Interviewer: The target is the putative HTH-type transcriptional regulator YddM.

Target sequence: MMTLKNPVHPGRIVKSSIEELELTVTAAAKMLNVSRSRLSNLINGKAGISPEMAVRLSKTIGSTPAFWLRLQMNYDLAEVKKPEDRIIVNPIGLQHQTTLG

Starting minibinder: MLYAGGLALELRRVGGEKGNAAFVIPVYDKNGEDIEAFSMELDESDPDIPEKVRKEQMEIIKKFLQ

All structures and binding outcomes here are computed, not measured.

What is the predicted effect of the binder mutation Ser39Met on binding?

Designer: Negative. In the binder's fourth strand, Ser39 rests against target Val8 and hydrogen-bonds to its backbone. Methionine lacks that hydroxyl, and no reliable binding pose emerges. The starting design remains the template.

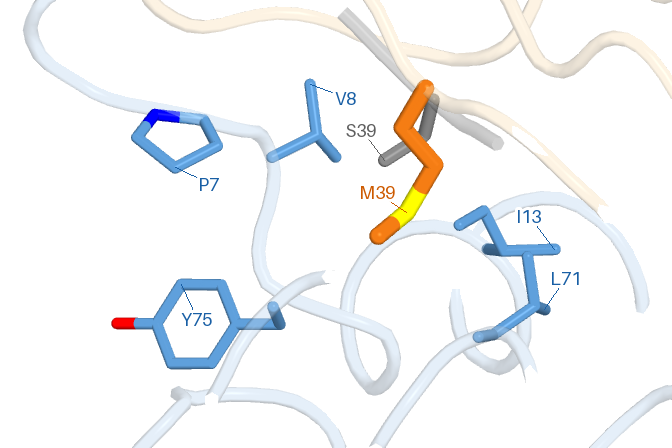
Ser39Met near target Val8, Ile13 and Leu71, with the old side chain gray, the new one orange and target residues blue. Throughout, dashed lines are the polar contacts of just the one model drawn; the description keeps to bonds found in a majority of the models.

Interviewer: Give a verdict on Lys63Tyr: tighter, looser or the same?

Designer: Far tighter, by prediction. Lys63, in the binder's helix, contacts target Met1, while tyrosine also reaches Met2. Its ring probably offers these methionines a broader nonpolar surface. This design becomes the template.

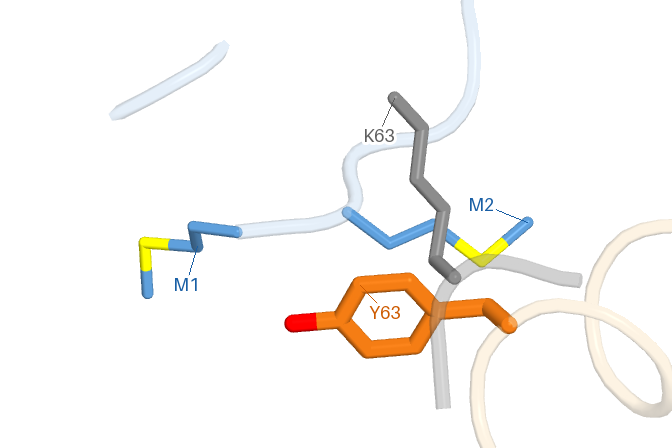
Lys63Tyr with target Met1 and Met2.

Interviewer: In which direction does Ile60Phe push predicted binding?

Designer: Sharply downward. Helix residue Ile60 lies against target Met2, but with phenylalanine the binder cannot be placed confidently. The ring may be too bulky, and isoleucine stays.

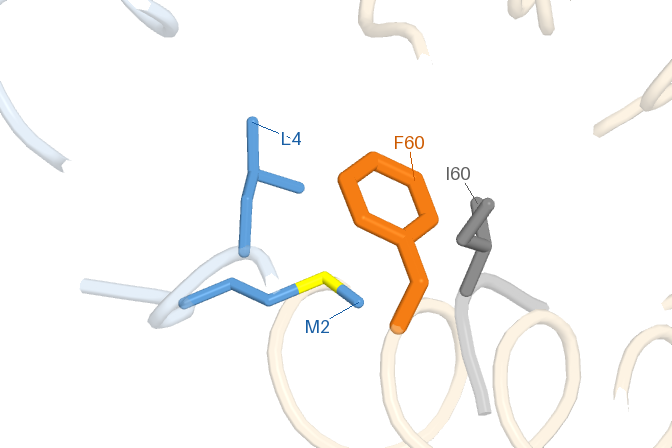
Ile60Phe with target Met2 and Leu4.

Interviewer: Is Phe38Tyr with Glu56Leu predicted to strengthen or weaken binding?

Designer: To weaken it greatly, so neither is kept. Strand residue 38 still meets target Met2 and Leu4, helix residue 56 still only grazes the target, and binder Val14 shifts from target Ile13 to Ser16. These contacts don't explain such a loss.

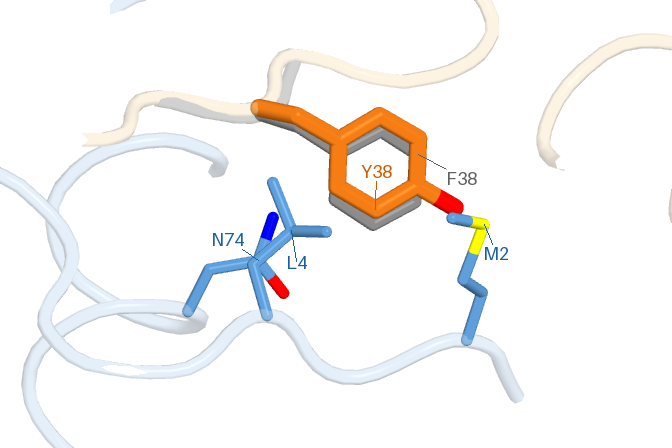
Phe38Tyr with target Met2, Leu4 and Asn74.

Interviewer: Would the binder's Arg12Phe variant bind more weakly than the template, or more strongly?

Designer: More weakly, the prediction says. This second-strand arginine skims target Ser63 and Phe67, while phenylalanine finds no lasting partner. Binder Val14 and Ala22 gain contacts with target Ser16 and Val8, so the cause is unclear. Arginine stays.

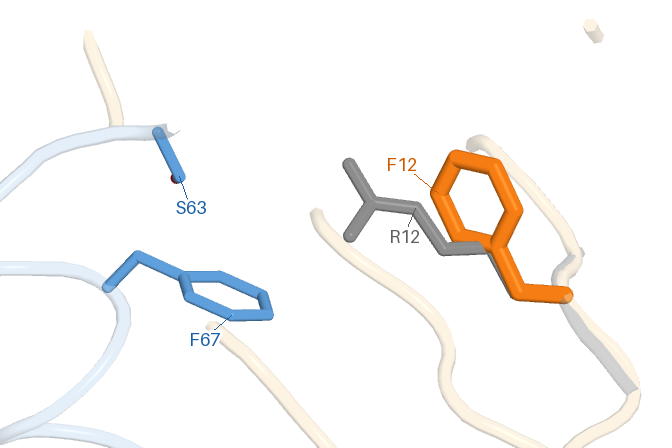
Binder Arg12Phe with target Ser63 and Phe67.

Interviewer: What effect do Asp34Tyr and Met40Tyr together have on modelled binding?

Designer: A strongly negative one. Loop residue Asp34 hydrogen-bonds to target Thr64 and, through its backbone, Arg70, while strand residue Met40 brushes the target around Pro7. The variant has no dependable pose. Either ring could be responsible, and both are dropped.

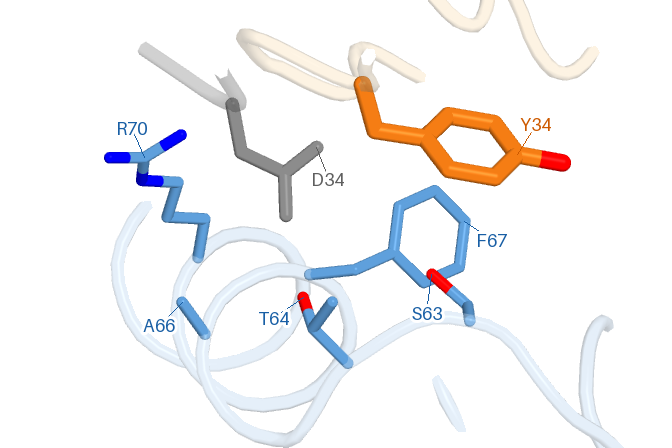
Asp34Tyr with target Thr64, Phe67 and Arg70.

Interviewer: Tighter, looser or the same for Glu36Asp with Glu56Ala?

Designer: Tighter, as modelled. On the fourth strand, the shorter Asp36 keeps the hydrogen bond to target Asn74 and settles against positively charged Arg70. Ala56 sits against target Leu4, which glutamate only grazed. Binder Val14, Asp34 and Ile60 lose contacts, and neither mutation can take sole credit. Both enter the template.

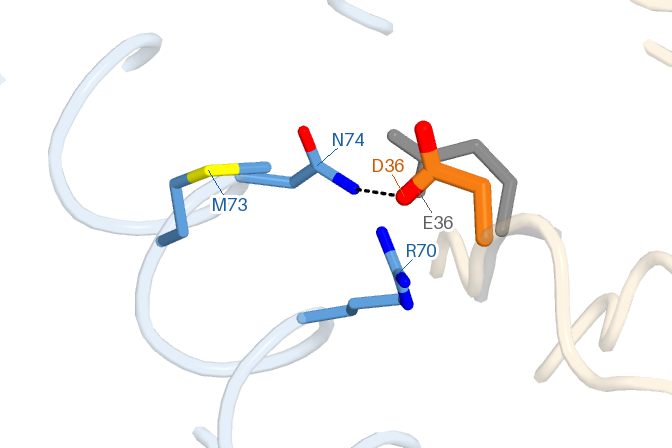
Glu36Asp with target Arg70, Met73 and Asn74.

Interviewer: Which way do Glu17Asp and Asp36Glu move predicted binding?

Designer: Downward. Shortening loop residue 17 costs its salt bridge to target Arg12, and lengthening residue 36 costs its contact with target Arg70. Either loss could matter, although binder Ala22 gains contact with target Val8. The template stands.

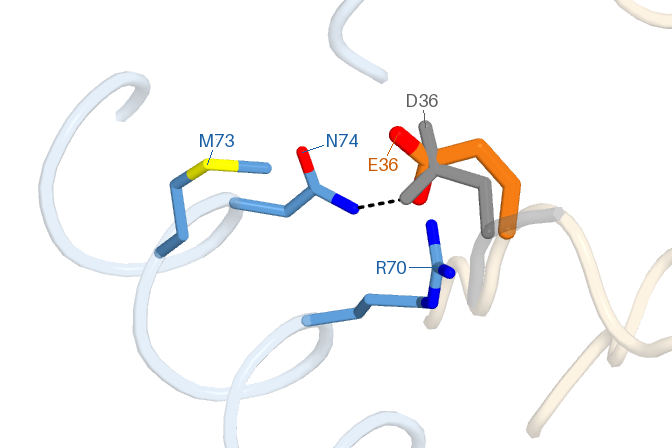
Asp36Glu with target Arg70, Met73 and Asn74.

Interviewer: Is Ser39Asp with Ile60Leu expected to strengthen or weaken binding?

Designer: To weaken it severely, with no trustworthy pose. Aspartate would put a charge where serine bonds to the backbone of target Val8. Ile60 only skims target Met2 and Leu4 in this template, but its replacement may contribute. Neither is kept.

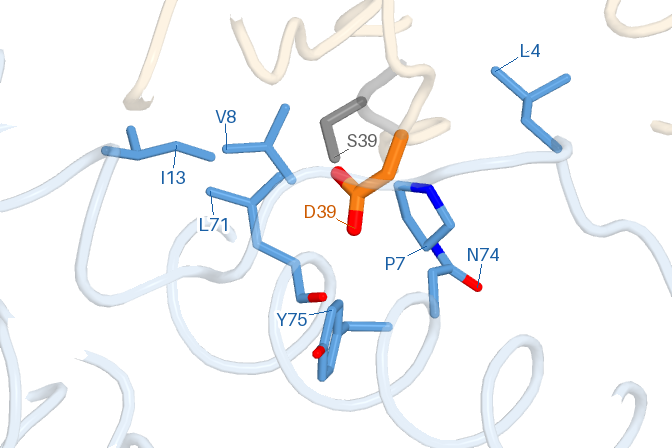
Ser39Asp laid onto the earlier design's pose, near target Val8, Ile13 and Leu71.

Interviewer: Would Pro26Thr with Phe38Tyr be weaker than the template, or stronger?

Designer: Probably neither, as predicted binding is roughly equal. Third-strand residue 26 still contacts target Phe67, and residue 38 retains target Met2, Leu4 and Asn74. Binder Glu41 adds contact with target Val8, but the template is unchanged.

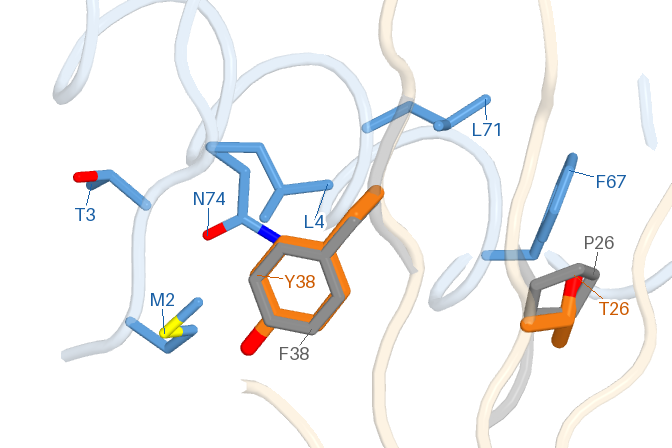
Phe38Tyr and Pro26Thr with target Met2, Leu4, Phe67 and Asn74.

Interviewer: What is the computed effect of Gly16Leu?

Designer: Neutral. The loop glycine hardly reaches target Arg12, whereas leucine lies against both Arg12 and Val8. Binder Glu17 stops packing against that arginine, perhaps cancelling the gain. The template keeps glycine.

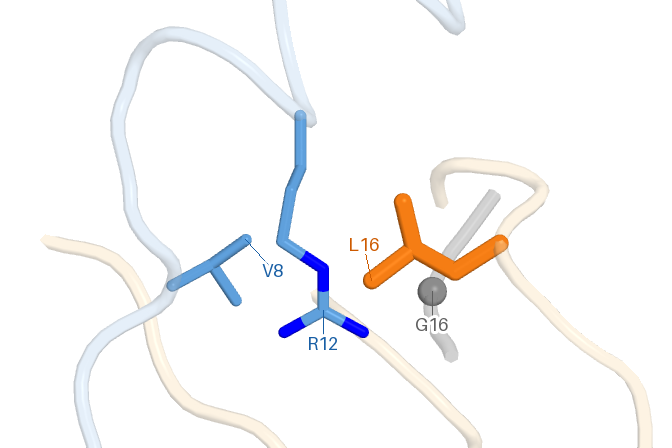
Gly16Leu with target Val8 and Arg12.

Interviewer: What is the verdict on Val24Met with Asp36Glu?

Designer: Much looser predicted binding. Third-strand Val24 contacts target Ile13 and Phe67, and methionine extends to Leu71 too, possibly crowding that patch. Residue 36 again loses target Arg70, though binder Asp34 regains its backbone bond there. The mutations' shares are unknown, and both are dropped.

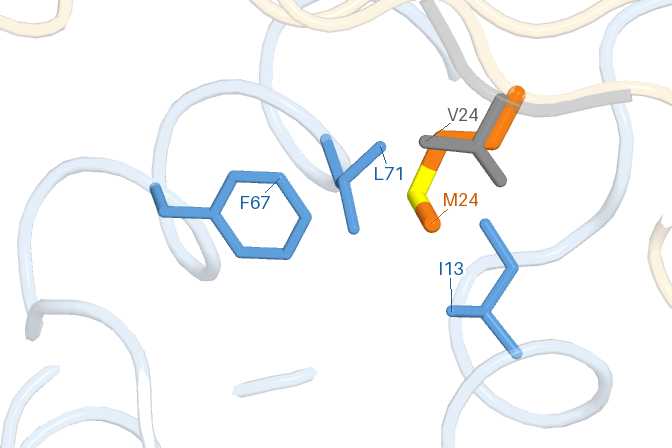
Val24Met with target Ile13, Phe67 and Leu71.

Interviewer: In which direction do Gly16Leu and Asp34Leu push modelled binding?

Designer: Upward. Leu34 trades a hydrogen bond to target Thr64 for nonpolar contact with Ala66 and Phe67. Leu16 behaves as before, and binder Ile60 now meets target Leu4. Since Gly16Leu alone is neutral, Asp34Leu probably drives the gain, at least alongside it. Both join the template.

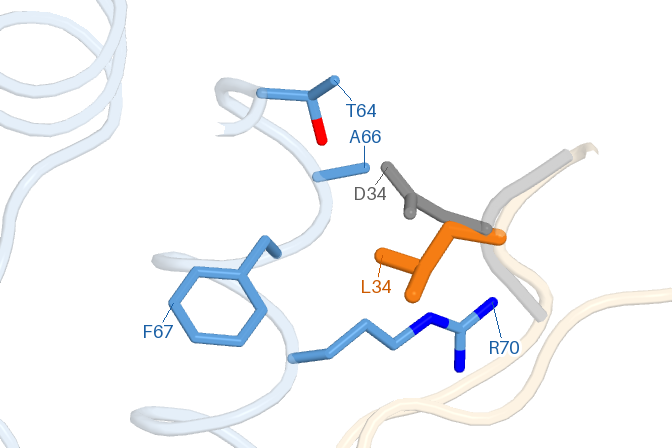
Asp34Leu with target Thr64, Ala66 and Phe67.

Interviewer: Is Ala37Glu predicted to strengthen or weaken binding?

Designer: To weaken it greatly. Fourth-strand Ala37 nestles against target Phe67 and Leu71, with a backbone hydrogen bond to Asn74. Glutamate leaves the pose uncertain, probably because a larger, charged group fits this hydrophobic spot poorly. Alanine stays.

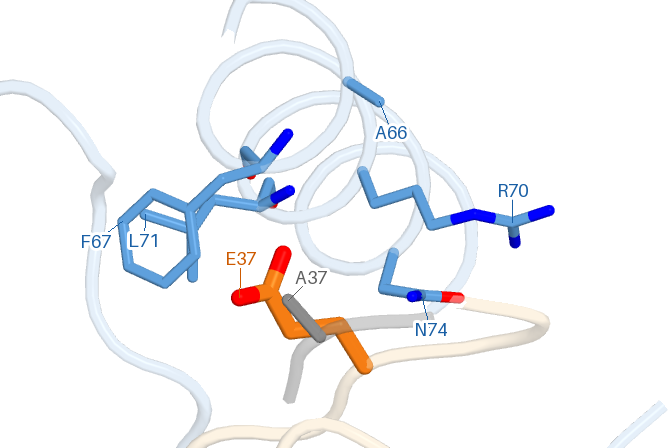
Ala37Glu with target Phe67, Leu71 and Asn74.

Interviewer: Would Ser39Leu make binding weaker or stronger?

Designer: Far weaker, by prediction, with no convincing pose. Like methionine and aspartate, leucine is larger than serine and lacks its hydroxyl, suggesting that both size and the bond to target Val8 matter. Serine stays.

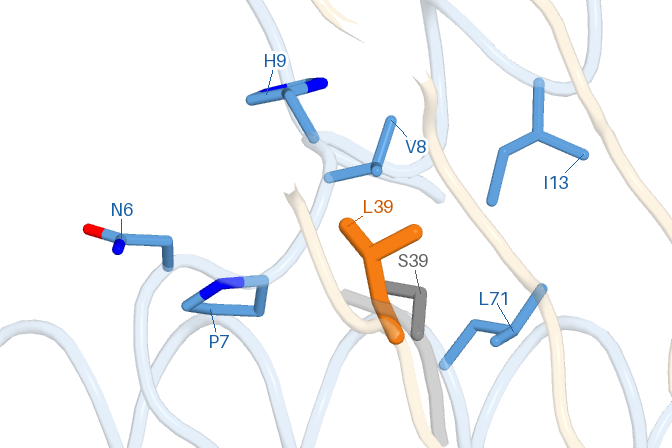
Ser39Leu laid onto the earlier design's pose, near target Val8, Ile13 and Leu71.

Interviewer: What is the predicted effect of Phe38Tyr alone?

Designer: Neutral, so the template holds. Either ring contacts target Met2, Leu4 and Asn74. This points to Glu56Leu as the trouble in their earlier pairing, although the template differs.

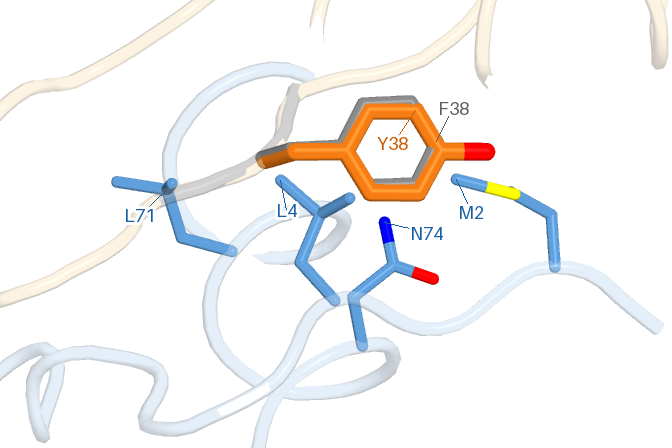
Phe38Tyr with target Met2, Leu4, Leu71 and Asn74.

Interviewer: Which design ranks best overall?

Designer: The one carrying Gly16Leu, Asp34Leu, Glu36Asp, Glu56Ala and Lys63Tyr. It is predicted to bind far better than the start, with a confidently modelled interface.

Its sequence: MLYAGGLALELRRVGLEKGNAAFVIPVYDKNGELIDAFSMELDESDPDIPEKVRKAQMEIIKYFLQ

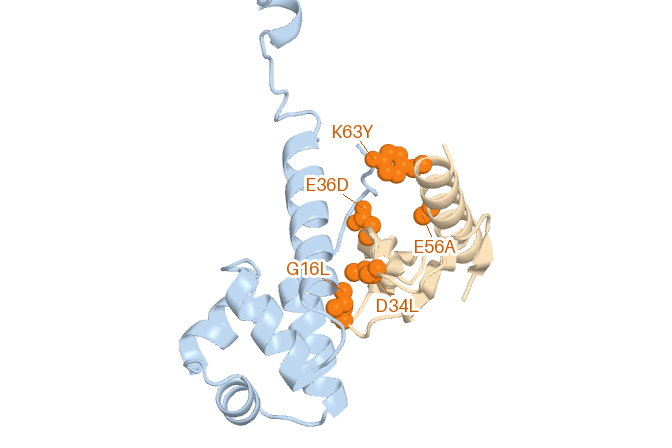
The final complex, with the target pale blue, the binder pale orange and side chains that differ from the start as orange spheres.

Interviewer: What does this target want from a binder?

Designer: The predictions favor an interface built around the binder's fourth strand. Ala37 and Glu41 make backbone hydrogen bonds to target Asn74 and Asn6, and Ser39 bonds to target Val8. Along that strand they favor aspartate at 36, alanine at 37, phenylalanine or tyrosine at 38, and serine at 39.

Around it, they favor nonpolar contact. Binder Val24, Pro26 and Leu34 cover target Phe67, while Ala56, Ile60 and aromatic Tyr63 meet the target's N-terminal residues. Binder Leu16 lies against target Arg12, which forms a salt bridge with binder Glu41.

They argue against larger residues at binder position 39, glutamate at 37 and phenylalanine at 12 or 60. Glutamate at 36 and leucine at 56 also look unfavorable, though that evidence comes only from paired mutations.